# A minibinder for a Prevotella leucine-rich repeat protein, one question at a time

The target is a leucine-rich repeat protein from Prevotella; the sequence shown may be one domain of it.

Target sequence: MFSNKEFTSLREIGFFGASELAKGAFKNVVVSGVLIYPSSCKAVSDGCFFNATIDTIDIPASVTYLAGTCFHSSKTKNIIFRSKTPPKLYGYQEFGGKIRMGKIYIPDNSIELYRTKWGSWLPFAPLSEYQG

Starting binder, 89 residues: QPLSFAQQHPEIGYEIPDLISDKFEATGDKDPYSPEAIKRRAEIMLEVAKSVNKKYGVFSEEKKEIIEKAKEKAIKEGNLNILLNAILD

Folding the sequences together gives this model.
């Protein structure tokens, strides 16, 4: 849908009524601001942010599942996961490829759970430290 | 919070994932999610980890055993994150 598009001036993208975004919805997208994932979606779709360059991706607590390759090779300063319970991972390169992340912000009391479920190598930080 | 293995050994944390990515791209797999592709990619991940560790020599015998078992489990479950975490955690 927005694949291969540049949104250098956009601060927020909203999608009303959709329960799921298309595969690769933001593939190769460039956003110099905050992209807020739609709370109507329960999942980050397959390859959704594949090779995207986005300052901040904000994933609402309603998201419970990350599909394969969803952040593969993305370049981000901040990714925020607002759920106290880690979304389930498909198990295939969700944070794979030549990915470059600044921080993954997690509700303060959930950091150890995320480290256990997703991997302790990921750059988790307490959400209370986010200065967005 | 204790540092992960990759944080303690930044050369592992950067070099292994980047080389894995290059090797995966070189396979030319049309369906990277197929059971055959997952098995091949798990084997590549292990080979890369061993090759990079030859350069740095940082894997303990316990770490090597954990990685070998994780490869088998990753293939069985179709979940390459199991192996990636075994290498980097």
């Amino acid at each position: 849908m927005f694949s291969n598009k540049e949104f250098t001036s956009l601060r927020e993208i909203g999608f009303f009524g959709a329960s799921e975004l298309a595969k690769g919805a933001f593939k190769n997208v460039v956003v110099s601001g905050v992209l807020i994932y739609p709370s109507s979606c329960k999942a980050v779709s397959d390859g959704c942010f594949f090779n995207a360059t986005i300052d901040t991706i904000d994933i609402p607590a309603s998201v419970t599942y990350l599909a394969g390759t969803c952040f593969h090779s993305s370049k981000t300063k901040n990714i925020i996961f607002r759920s106290k319970t880690p979304p389930k991972l498909y198990g295939y390169q969700e944070f794979g490829g030549k990915i470059r992340m600044g921080k993954i912000y997690i509700p303060d009391n959930s950091i150890e759970l995320y480290r256990t479920k997703w991997g302790s190598w990921l750059p988790f930080a307490p959400l209370s430290e986010y200065q967005g | 919070q204790p540092l992960s293995f990759a944080q303690q050994h930044p050369e592992i944390g950067y070099e292994i994932p980047d080389l894995i990515s290059d090797k995966f791209e070189a396979t030319g797999d049309k369906d990277p999610y197929s059971p055959e592709a997952i098995k091949r990619r798990a084997e590549i991940m292990l080979e890369v980890a061993k090759s990079v560790n030859k350069k740095y020599g940082v894997f303990s015998e316990e770490k090597k055993e954990i990685i070998e078992k994780a490869k088998e489990k990753a293939i069985k479950e179709g979940n390459l994150n199991i192996l990636l975490n075994a290498i980097l955690d």

The structures here are computed models, and every effect on binding described below comes from a computed interface score, not an experiment.

1. Q: In the starting binder, Q1 sits in the leading loop and hydrogen-bonds the target's R115. D89, at the far end of the chain, packs on the target's G119 and S120 and hydrogen-bonds S120 and the backbone of W121. If it isn't too much trouble, could you let me know whether Q1S/D89N is likely to hurt the interaction with the target?

A: No, it should actually help; the predicted gain is plain, and this double mutant becomes the baseline. S1 now hydrogen-bonds the target's E112 and packs on R115, while N89 keeps all of D89's contacts. Perhaps the small serine suits the spot beside E112, but the two mutations came together, so neither can claim the credit.

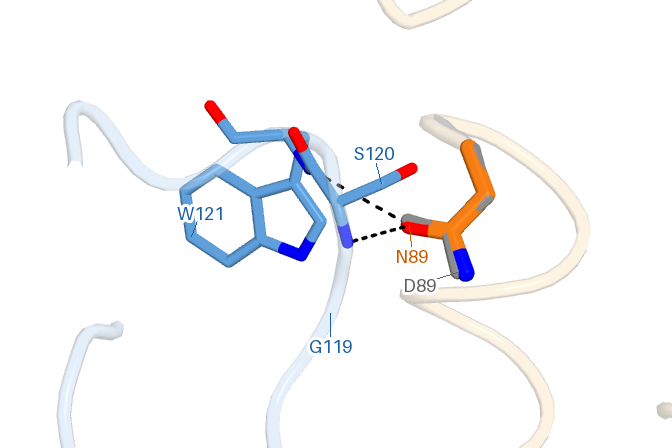
Close-up of D89N, with the old side chain in gray, the new one in orange and the target's G119, S120 and W121 in blue. Dashes in these pictures mark polar contacts in a single prediction; the text goes by what most predictions agree on, which may be fewer bonds.

2. Q: F24, on the binder's first helix, packs on the target's Q93, and I38, on the second, packs on Y92. If F24K/I38S were adopted, would it be worth keeping for binding purposes?

A: No, predicted binding declines with it, and by a large margin, so the baseline stays. Neither K24 nor S38 holds a steady contact with the target, and S1 loses its packing on R115. A likely reason is that two greasy side chains gave way to polar ones that do not replace their packing.

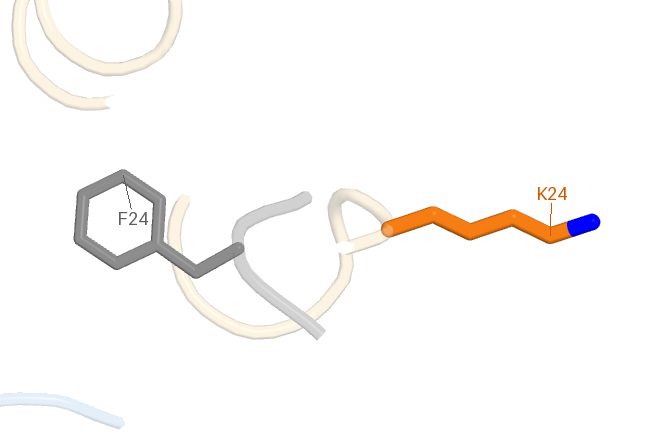
Close-up of F24K, with the old binder laid onto the new pose; no target residue is close enough to be drawn.

3. Q: P17, on the first helix, only grazes the target's G97. L88, near the end of the last helix, packs on W121. Which direction does the affinity for the target move with P17Q/L88F?

A: Downward, and far, according to the prediction; the baseline is unchanged. Q17's side chain gains a hydrogen bond to the backbone of the target's F95, and F88 still packs on W121. But S1 and P2 lose contacts with R115, and S4 loses S120. The bulkier phenylalanine may push the binder slightly out of place, though the pair cannot be separated.

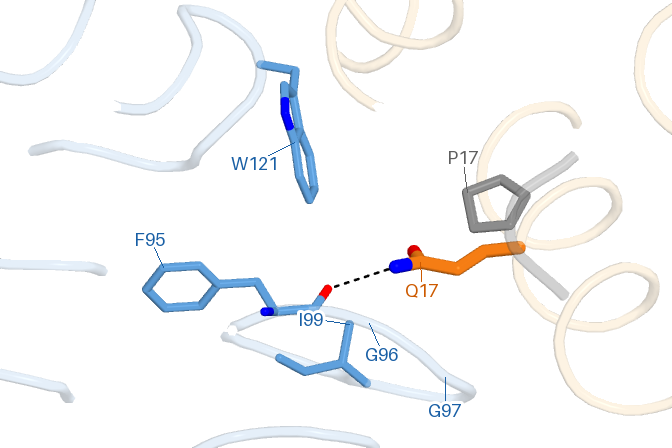
Close-up of P17Q, with the target's F95, G96, G97, I99 and W121.

4. Q: L80 opens the last helix, where its backbone hydrogen-bonds the backbone of the target's G91 and its side chain packs on Y92. N89 holds G119, S120 and W121. Is it true that L80G/N89Q would leave binding to the target unaffected?

A: No, binding would drop sharply in the prediction, and the baseline carries on. The model does not settle on a trustworthy placement, so there are no new contacts to read. Glycine has no side chain to pack on Y92, which probably contributes, but N89Q may matter as much.

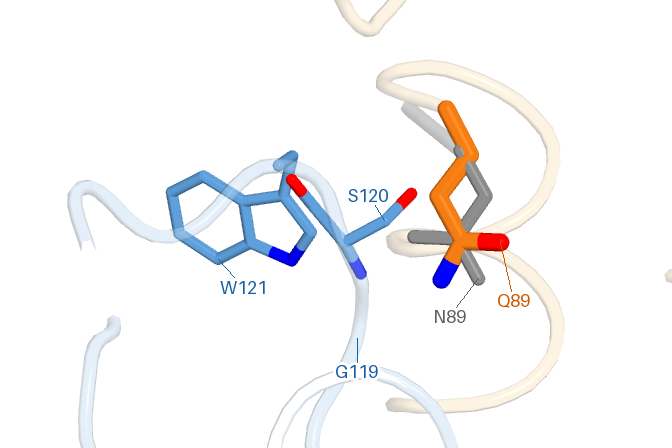
Close-up of N89Q, with the target's G119, S120 and W121.

5. Q: N79, in the loop before the last helix, packs on the target's G91, and N89 keeps its polar grip on S120 and W121. Claim: the N79L/N89T variant and the running best bind the target about equally. True or false?

A: False; the variant is predicted to bind much worse, and the baseline stands. L79 still packs on G91, and N81 gains a hydrogen bond to the backbone of Q93. T89, however, makes only slight contact with S120 and W121, and S1 and P2 lose their hydrogen bonds to E112 and R115. Threonine seems a poor stand-in for asparagine's polar contacts, although N79L changed alongside it.

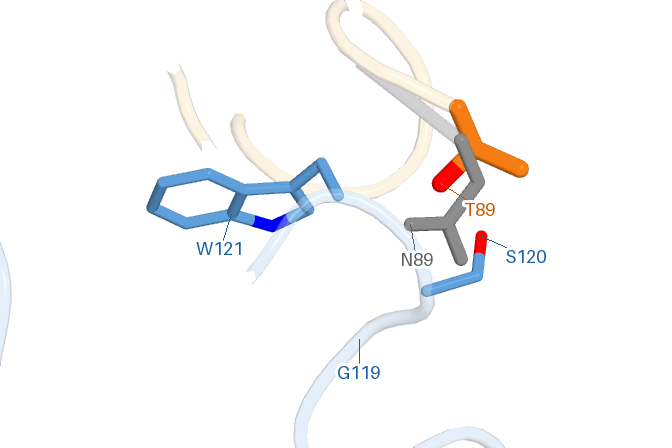
Close-up of N89T, with the target's G119, S120 and W121.

6. Q: Y33, in a binder loop, packs on the target's Y90 and Y92 and hydrogen-bonds D46. Y33F removes only the hydroxyl. Is it likely to hurt the interaction?

A: Yes, it likely hurts it, and badly, so the mutation is dropped. F33 still packs on both tyrosines, but the hydrogen bond to D46 is gone. As this is a single mutation, the missing hydroxyl is the natural suspect.

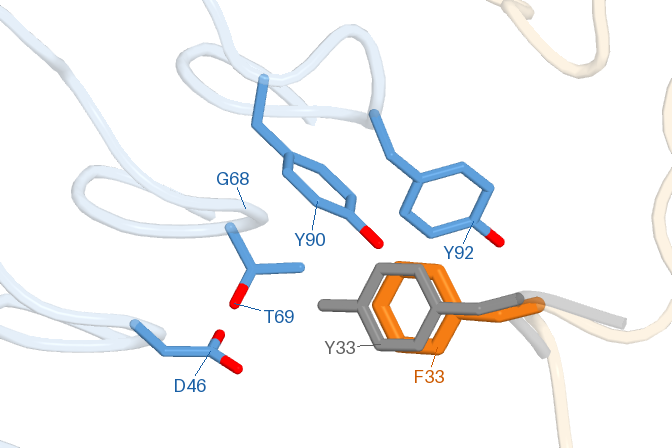
Close-up of Y33F, with the target's D46, G68, T69, Y90 and Y92.

7. Q: Q7, in the leading loop, lies at the edge of the interface, lightly touching the target's S120, W121 and L122. If Q7L were adopted, would it be worth keeping?

A: No, binding is predicted to decline steeply, and the baseline remains. The model gives no reliable placement for the variant. Losing a polar side chain may matter here, but Q7's light contacts do not explain so large a fall.

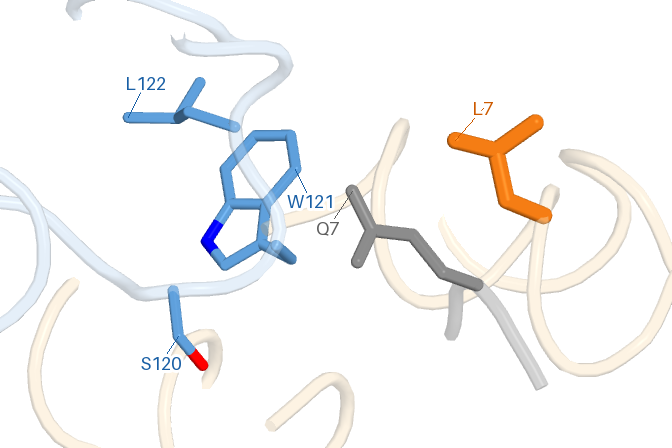
Close-up of Q7L, with the variant laid onto the earlier design's pose and the target's S120, W121 and L122.

8. Q: S21, on the first helix, packs on the target's G97 and K98, while N89 bonds with S120 and W121 at the other end of the binder. Which direction does the affinity move with S21R/N89L?

A: Downward, by a wide margin in the prediction; the baseline holds. Again no dependable pose emerges. Arginine would bring positive charge towards K98, and leucine cannot make asparagine's hydrogen bonds. Either could be to blame.

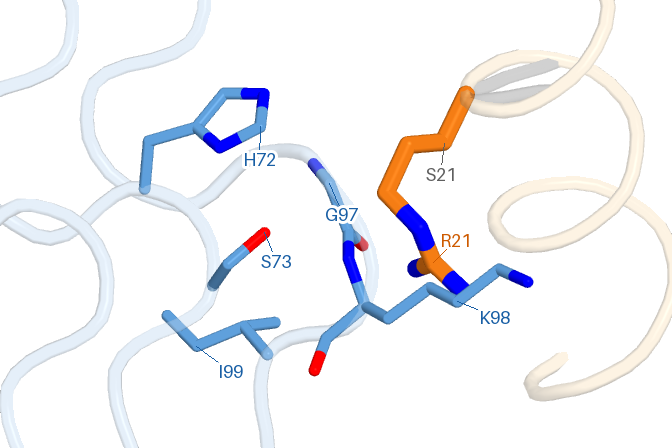
Close-up of S21R, with the variant laid onto the earlier design's pose and the target's H72, S73, G97, K98 and I99.

9. Q: N89 is now changed alone. It packs on the target's G119 and S120 and hydrogen-bonds S120 and the backbone of W121. Is it true that N89E would leave binding unaffected?

A: No, binding would drop heavily, the model predicts, and N89 stays in the baseline. E89 still packs on G119 and S120 and bonds to the backbone of S120, but its other hydrogen bonds vanish. The starting design's aspartate made the full set, so glutamate's extra length is the likelier problem.

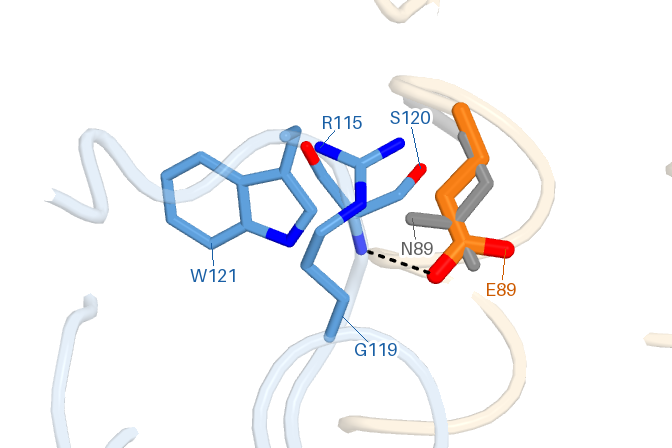
Close-up of N89E, with the target's R115, G119, S120 and W121.

10. Q: S4, in the leading loop, packs on the target's S120 and W121. N81, on the last helix, packs on G91 and hydrogen-bonds E94. Claim: the S4N/N81R variant and the running best bind about equally. True or false?

A: True, about equally, by prediction, so the baseline is kept. N4 packs on W121 alone. R81's side chain bonds to the backbone of L89 and G91 and packs on L89 and Y92, while S1 and P2 lose their hydrogen bonds to E112 and R115. The arginine's new contacts may offset what is lost.

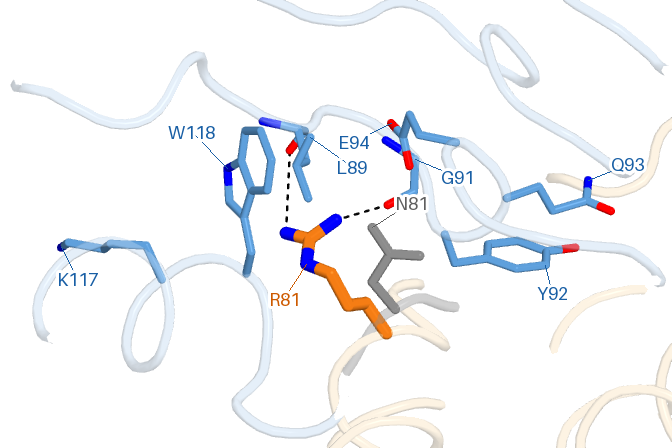
Close-up of N81R, with the target's L89, G91, Y92, Q93, E94, K117 and W118.

11. Q: N81 comes up again, alone this time, with its packing on the target's G91 and its hydrogen bond to E94. Is N81L likely to hurt the interaction?

A: Yes, it likely hurts it a great deal, and the baseline is untouched. L81 packs on L89 but has lost E94, and nearby contacts from Y33, R41 and N79 fall away too. Leucine cannot hydrogen-bond through its side chain, which probably costs it here.

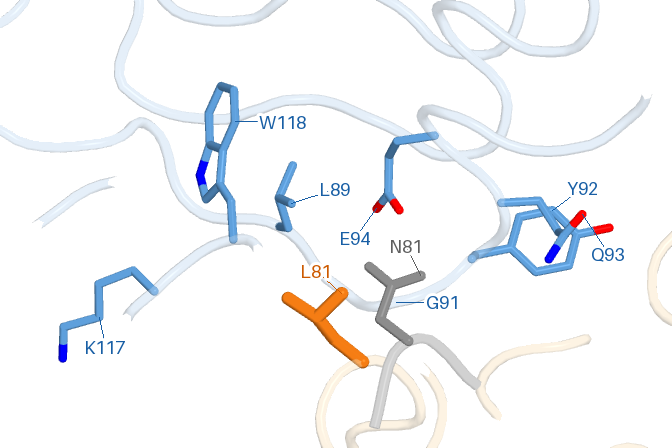
Close-up of N81L, with the target's L89, G91, Y92, Q93, E94, K117 and W118.

12. Q: S4 packs on the target's S120 and W121, and A6, two residues along the same loop, just brushes W121. If S4F/A6W were adopted, would it be worth keeping?

A: No, predicted binding declines with it, so the baseline stays. F4 packs on W121, but W6 finds no steady contact, and S1 and P2 lose their bonds to E112 and R115. Two bulky aromatics may simply be too much for this short loop.

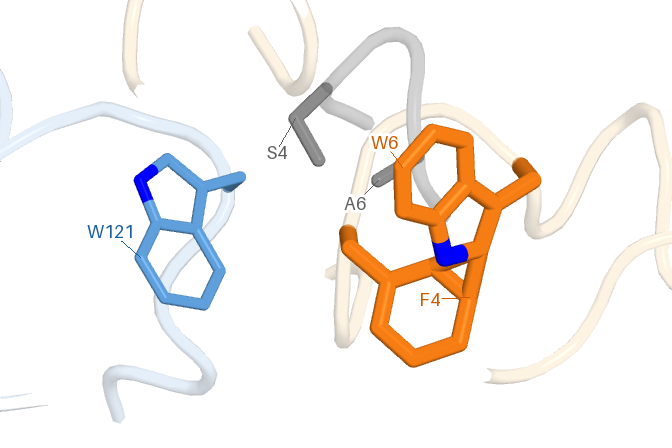
Close-up of S4F and A6W, with the old binder laid onto the new pose and the target's W121.

13. Q: V48, on the second helix, has no steady contact with the target; N81 packs on G91 and bonds to E94. Which direction does the affinity move with V48A/N81F?

A: Downward, with a large predicted loss, and the baseline survives. The model offers no firm pose. Phenylalanine, like leucine, lacks a side chain able to hydrogen-bond E94, though V48A may also play a part.

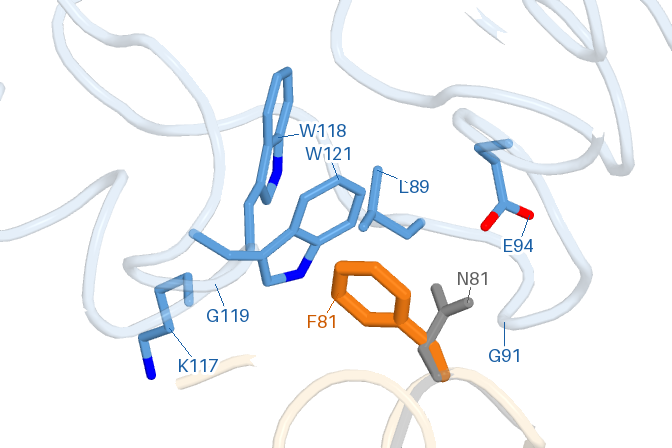
Close-up of N81F, with the variant laid onto the earlier design's pose and the target's L89, G91, E94, K117, W118, G119 and W121.

14. Q: P17, on the first helix, grazes the target's G97 and little else. Is it true that P17L, on its own, would leave binding unaffected?

A: No, binding would rise, by a plain margin in the prediction, and P17L joins the baseline. L17 lightly touches G97, I99 and W121, and N81 gains a bond to the backbone of Q93, although S1 and I38 lose some packing. The likely benefit is a larger greasy side chain beside I99 and W121.

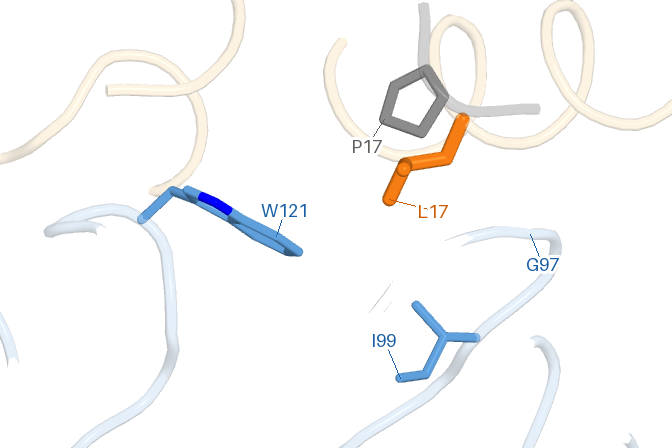
Close-up of P17L, with the target's G97, I99 and W121.

15. Q: A6, in the leading loop, barely reaches the target's W121, and A74, on the third helix, has no steady contact with the target. Claim: the A6K/A74S variant and the running best bind about equally. True or false?

A: False; the variant is predicted to bind better, and both mutations enter the baseline. K6 now packs on W121, while S74 remains without steady contact. Lysine's longer chain offers more to lay against the tryptophan, but A74S has not been tested apart from it.

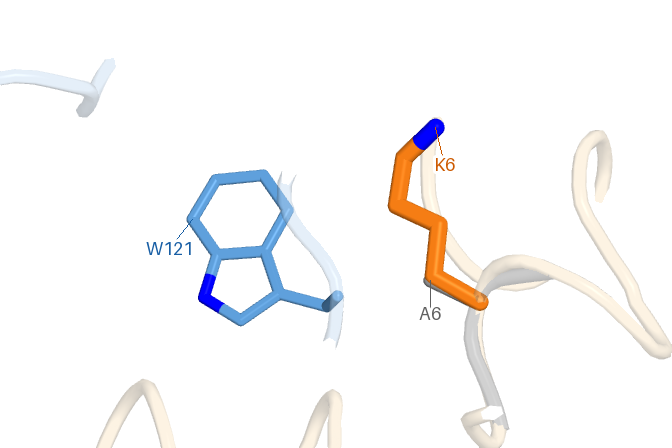
Close-up of A6K, with the target's W121.

16. Q: D18, on the first helix, packs on the target's K98 and forms a salt bridge with R100; S21, nearby, packs on G97 and K98. Is D18W/S21N likely to hurt the interaction?

A: Yes, it likely hurts it, so the baseline does not move. W18 still packs on K98, and N21 gains a hydrogen bond to H72, but the salt bridge is lost, as is P32's backbone bond to Y92. Giving up a negative charge beside R100 is the probable cost.

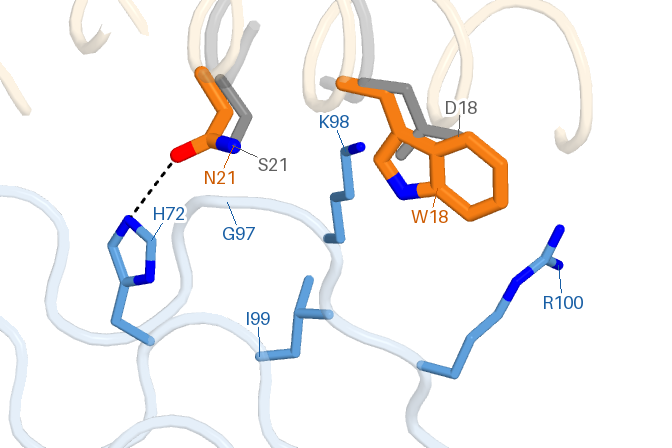
Close-up of S21N and D18W, with the target's H72, G97, K98, I99 and R100.

17. Q: K6 packs on the target's W121, and its neighbor Q7 skims R115 and S120. If K6E/Q7M were adopted, would it be worth keeping?

A: No, binding is expected to decline, and K6 and Q7 stay. E6 still packs on W121, and M7 lightly touches S120, W121 and L122, so the contacts do not explain the loss. A greasy residue at position 7 may again be unwelcome, but K6E is not ruled out.

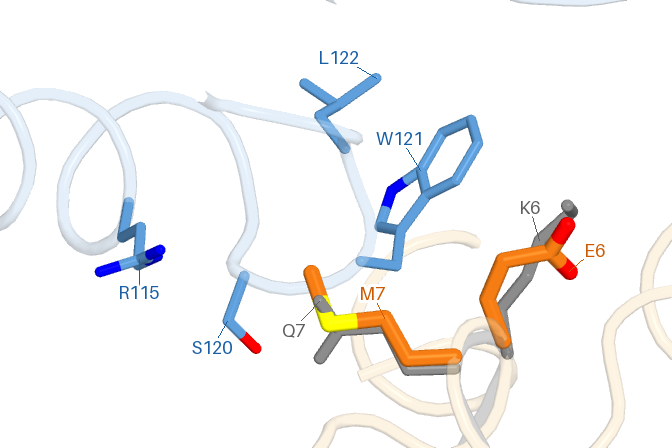
Close-up of Q7M and K6E, with the target's R115, S120, W121 and L122.

18. Q: L17 lightly touches the target's G97, I99 and W121, and F24 packs on Q93. Which direction does the affinity move with L17M/F24Y?

A: Nowhere, in the prediction; it stays put, and so does the baseline. M17 packs on G96, I99 and W121, while Y24 has only faint contact with Q93. Methionine is greasy like leucine, and tyrosine is aromatic like phenylalanine, which may be why little changes.

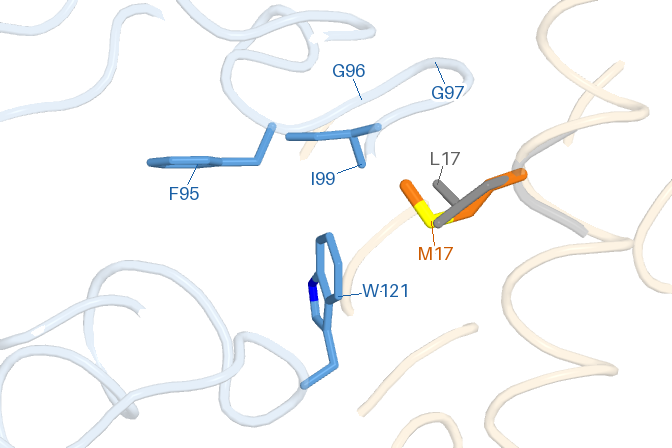
Close-up of L17M, with the target's F95, G96, G97, I99 and W121.

19. Q: R41, on the second helix, hydrogen-bonds the target's Y92. Is it true that R41Y would leave binding unaffected?

A: Yes, essentially unaffected, by the model's reckoning, and R41 is retained. Y41 packs on Y92 instead of hydrogen-bonding it. One aromatic ring against another seems a fair exchange for the lost bond.

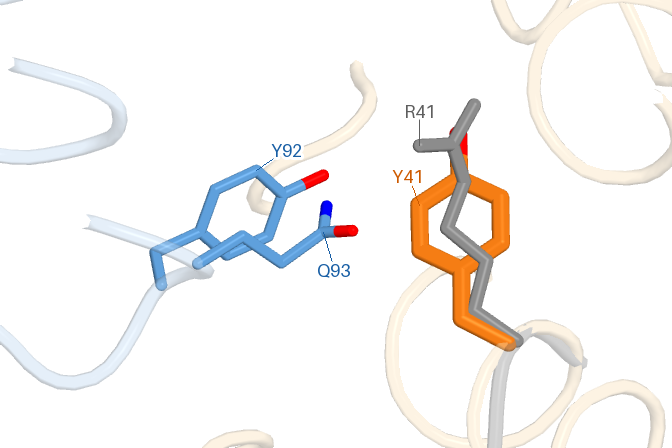
Close-up of R41Y, with the target's Y92 and Q93.

The overall best is therefore the baseline from step 15, carrying Q1S, A6K, P17L, A74S and D89N. It is predicted to bind far better than the starting design.

Final binder: SPLSFKQQHPEIGYEILDLISDKFEATGDKDPYSPEAIKRRAEIMLEVAKSVNKKYGVFSEEKKEIIEKAKEKSIKEGNLNILLNAILN

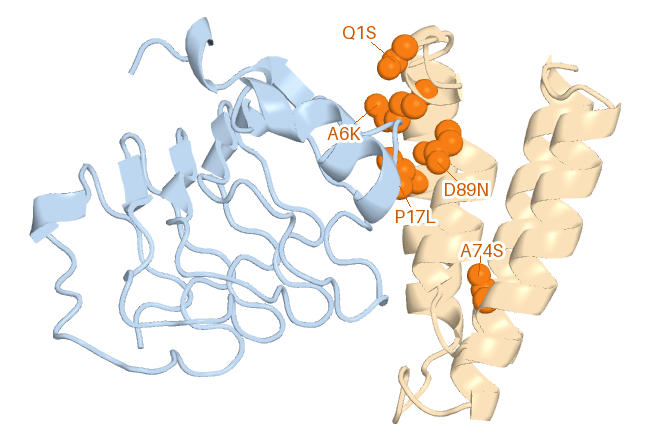
The whole final complex, with the target in pale blue, the binder in pale orange and the side chains that differ from the start as orange spheres.

## What this target wants from a binder

The predictions favor polar side chains of the right size at the end of the last helix. Position 89 does best as asparagine, facing the target's S120 and W121; glutamate alone is much worse, and glutamine, threonine and leucine all appear in losing pairs. Position 81 needs a side chain that can hydrogen-bond near G91 and E94: asparagine serves, arginine looks tolerable, and leucine fails.

Against the target's Y90 and Y92, position 33 favors tyrosine over phenylalanine, although the final model no longer shows the bond to D46. Position 41 accepts arginine or tyrosine. Near K98 and R100, acidic D18 and D22 form salt bridges; replacing D18 came with a loss, while D22 was never tested.

Around I99 and W121, position 17 favors a greasy leucine or methionine. Position 6 appears to suit lysine, and position 7 is best left as glutamine. Avoid crowding the leading loop with aromatics, and do not assume that a side chain touching the target is helping: several losing variants kept much of their contact.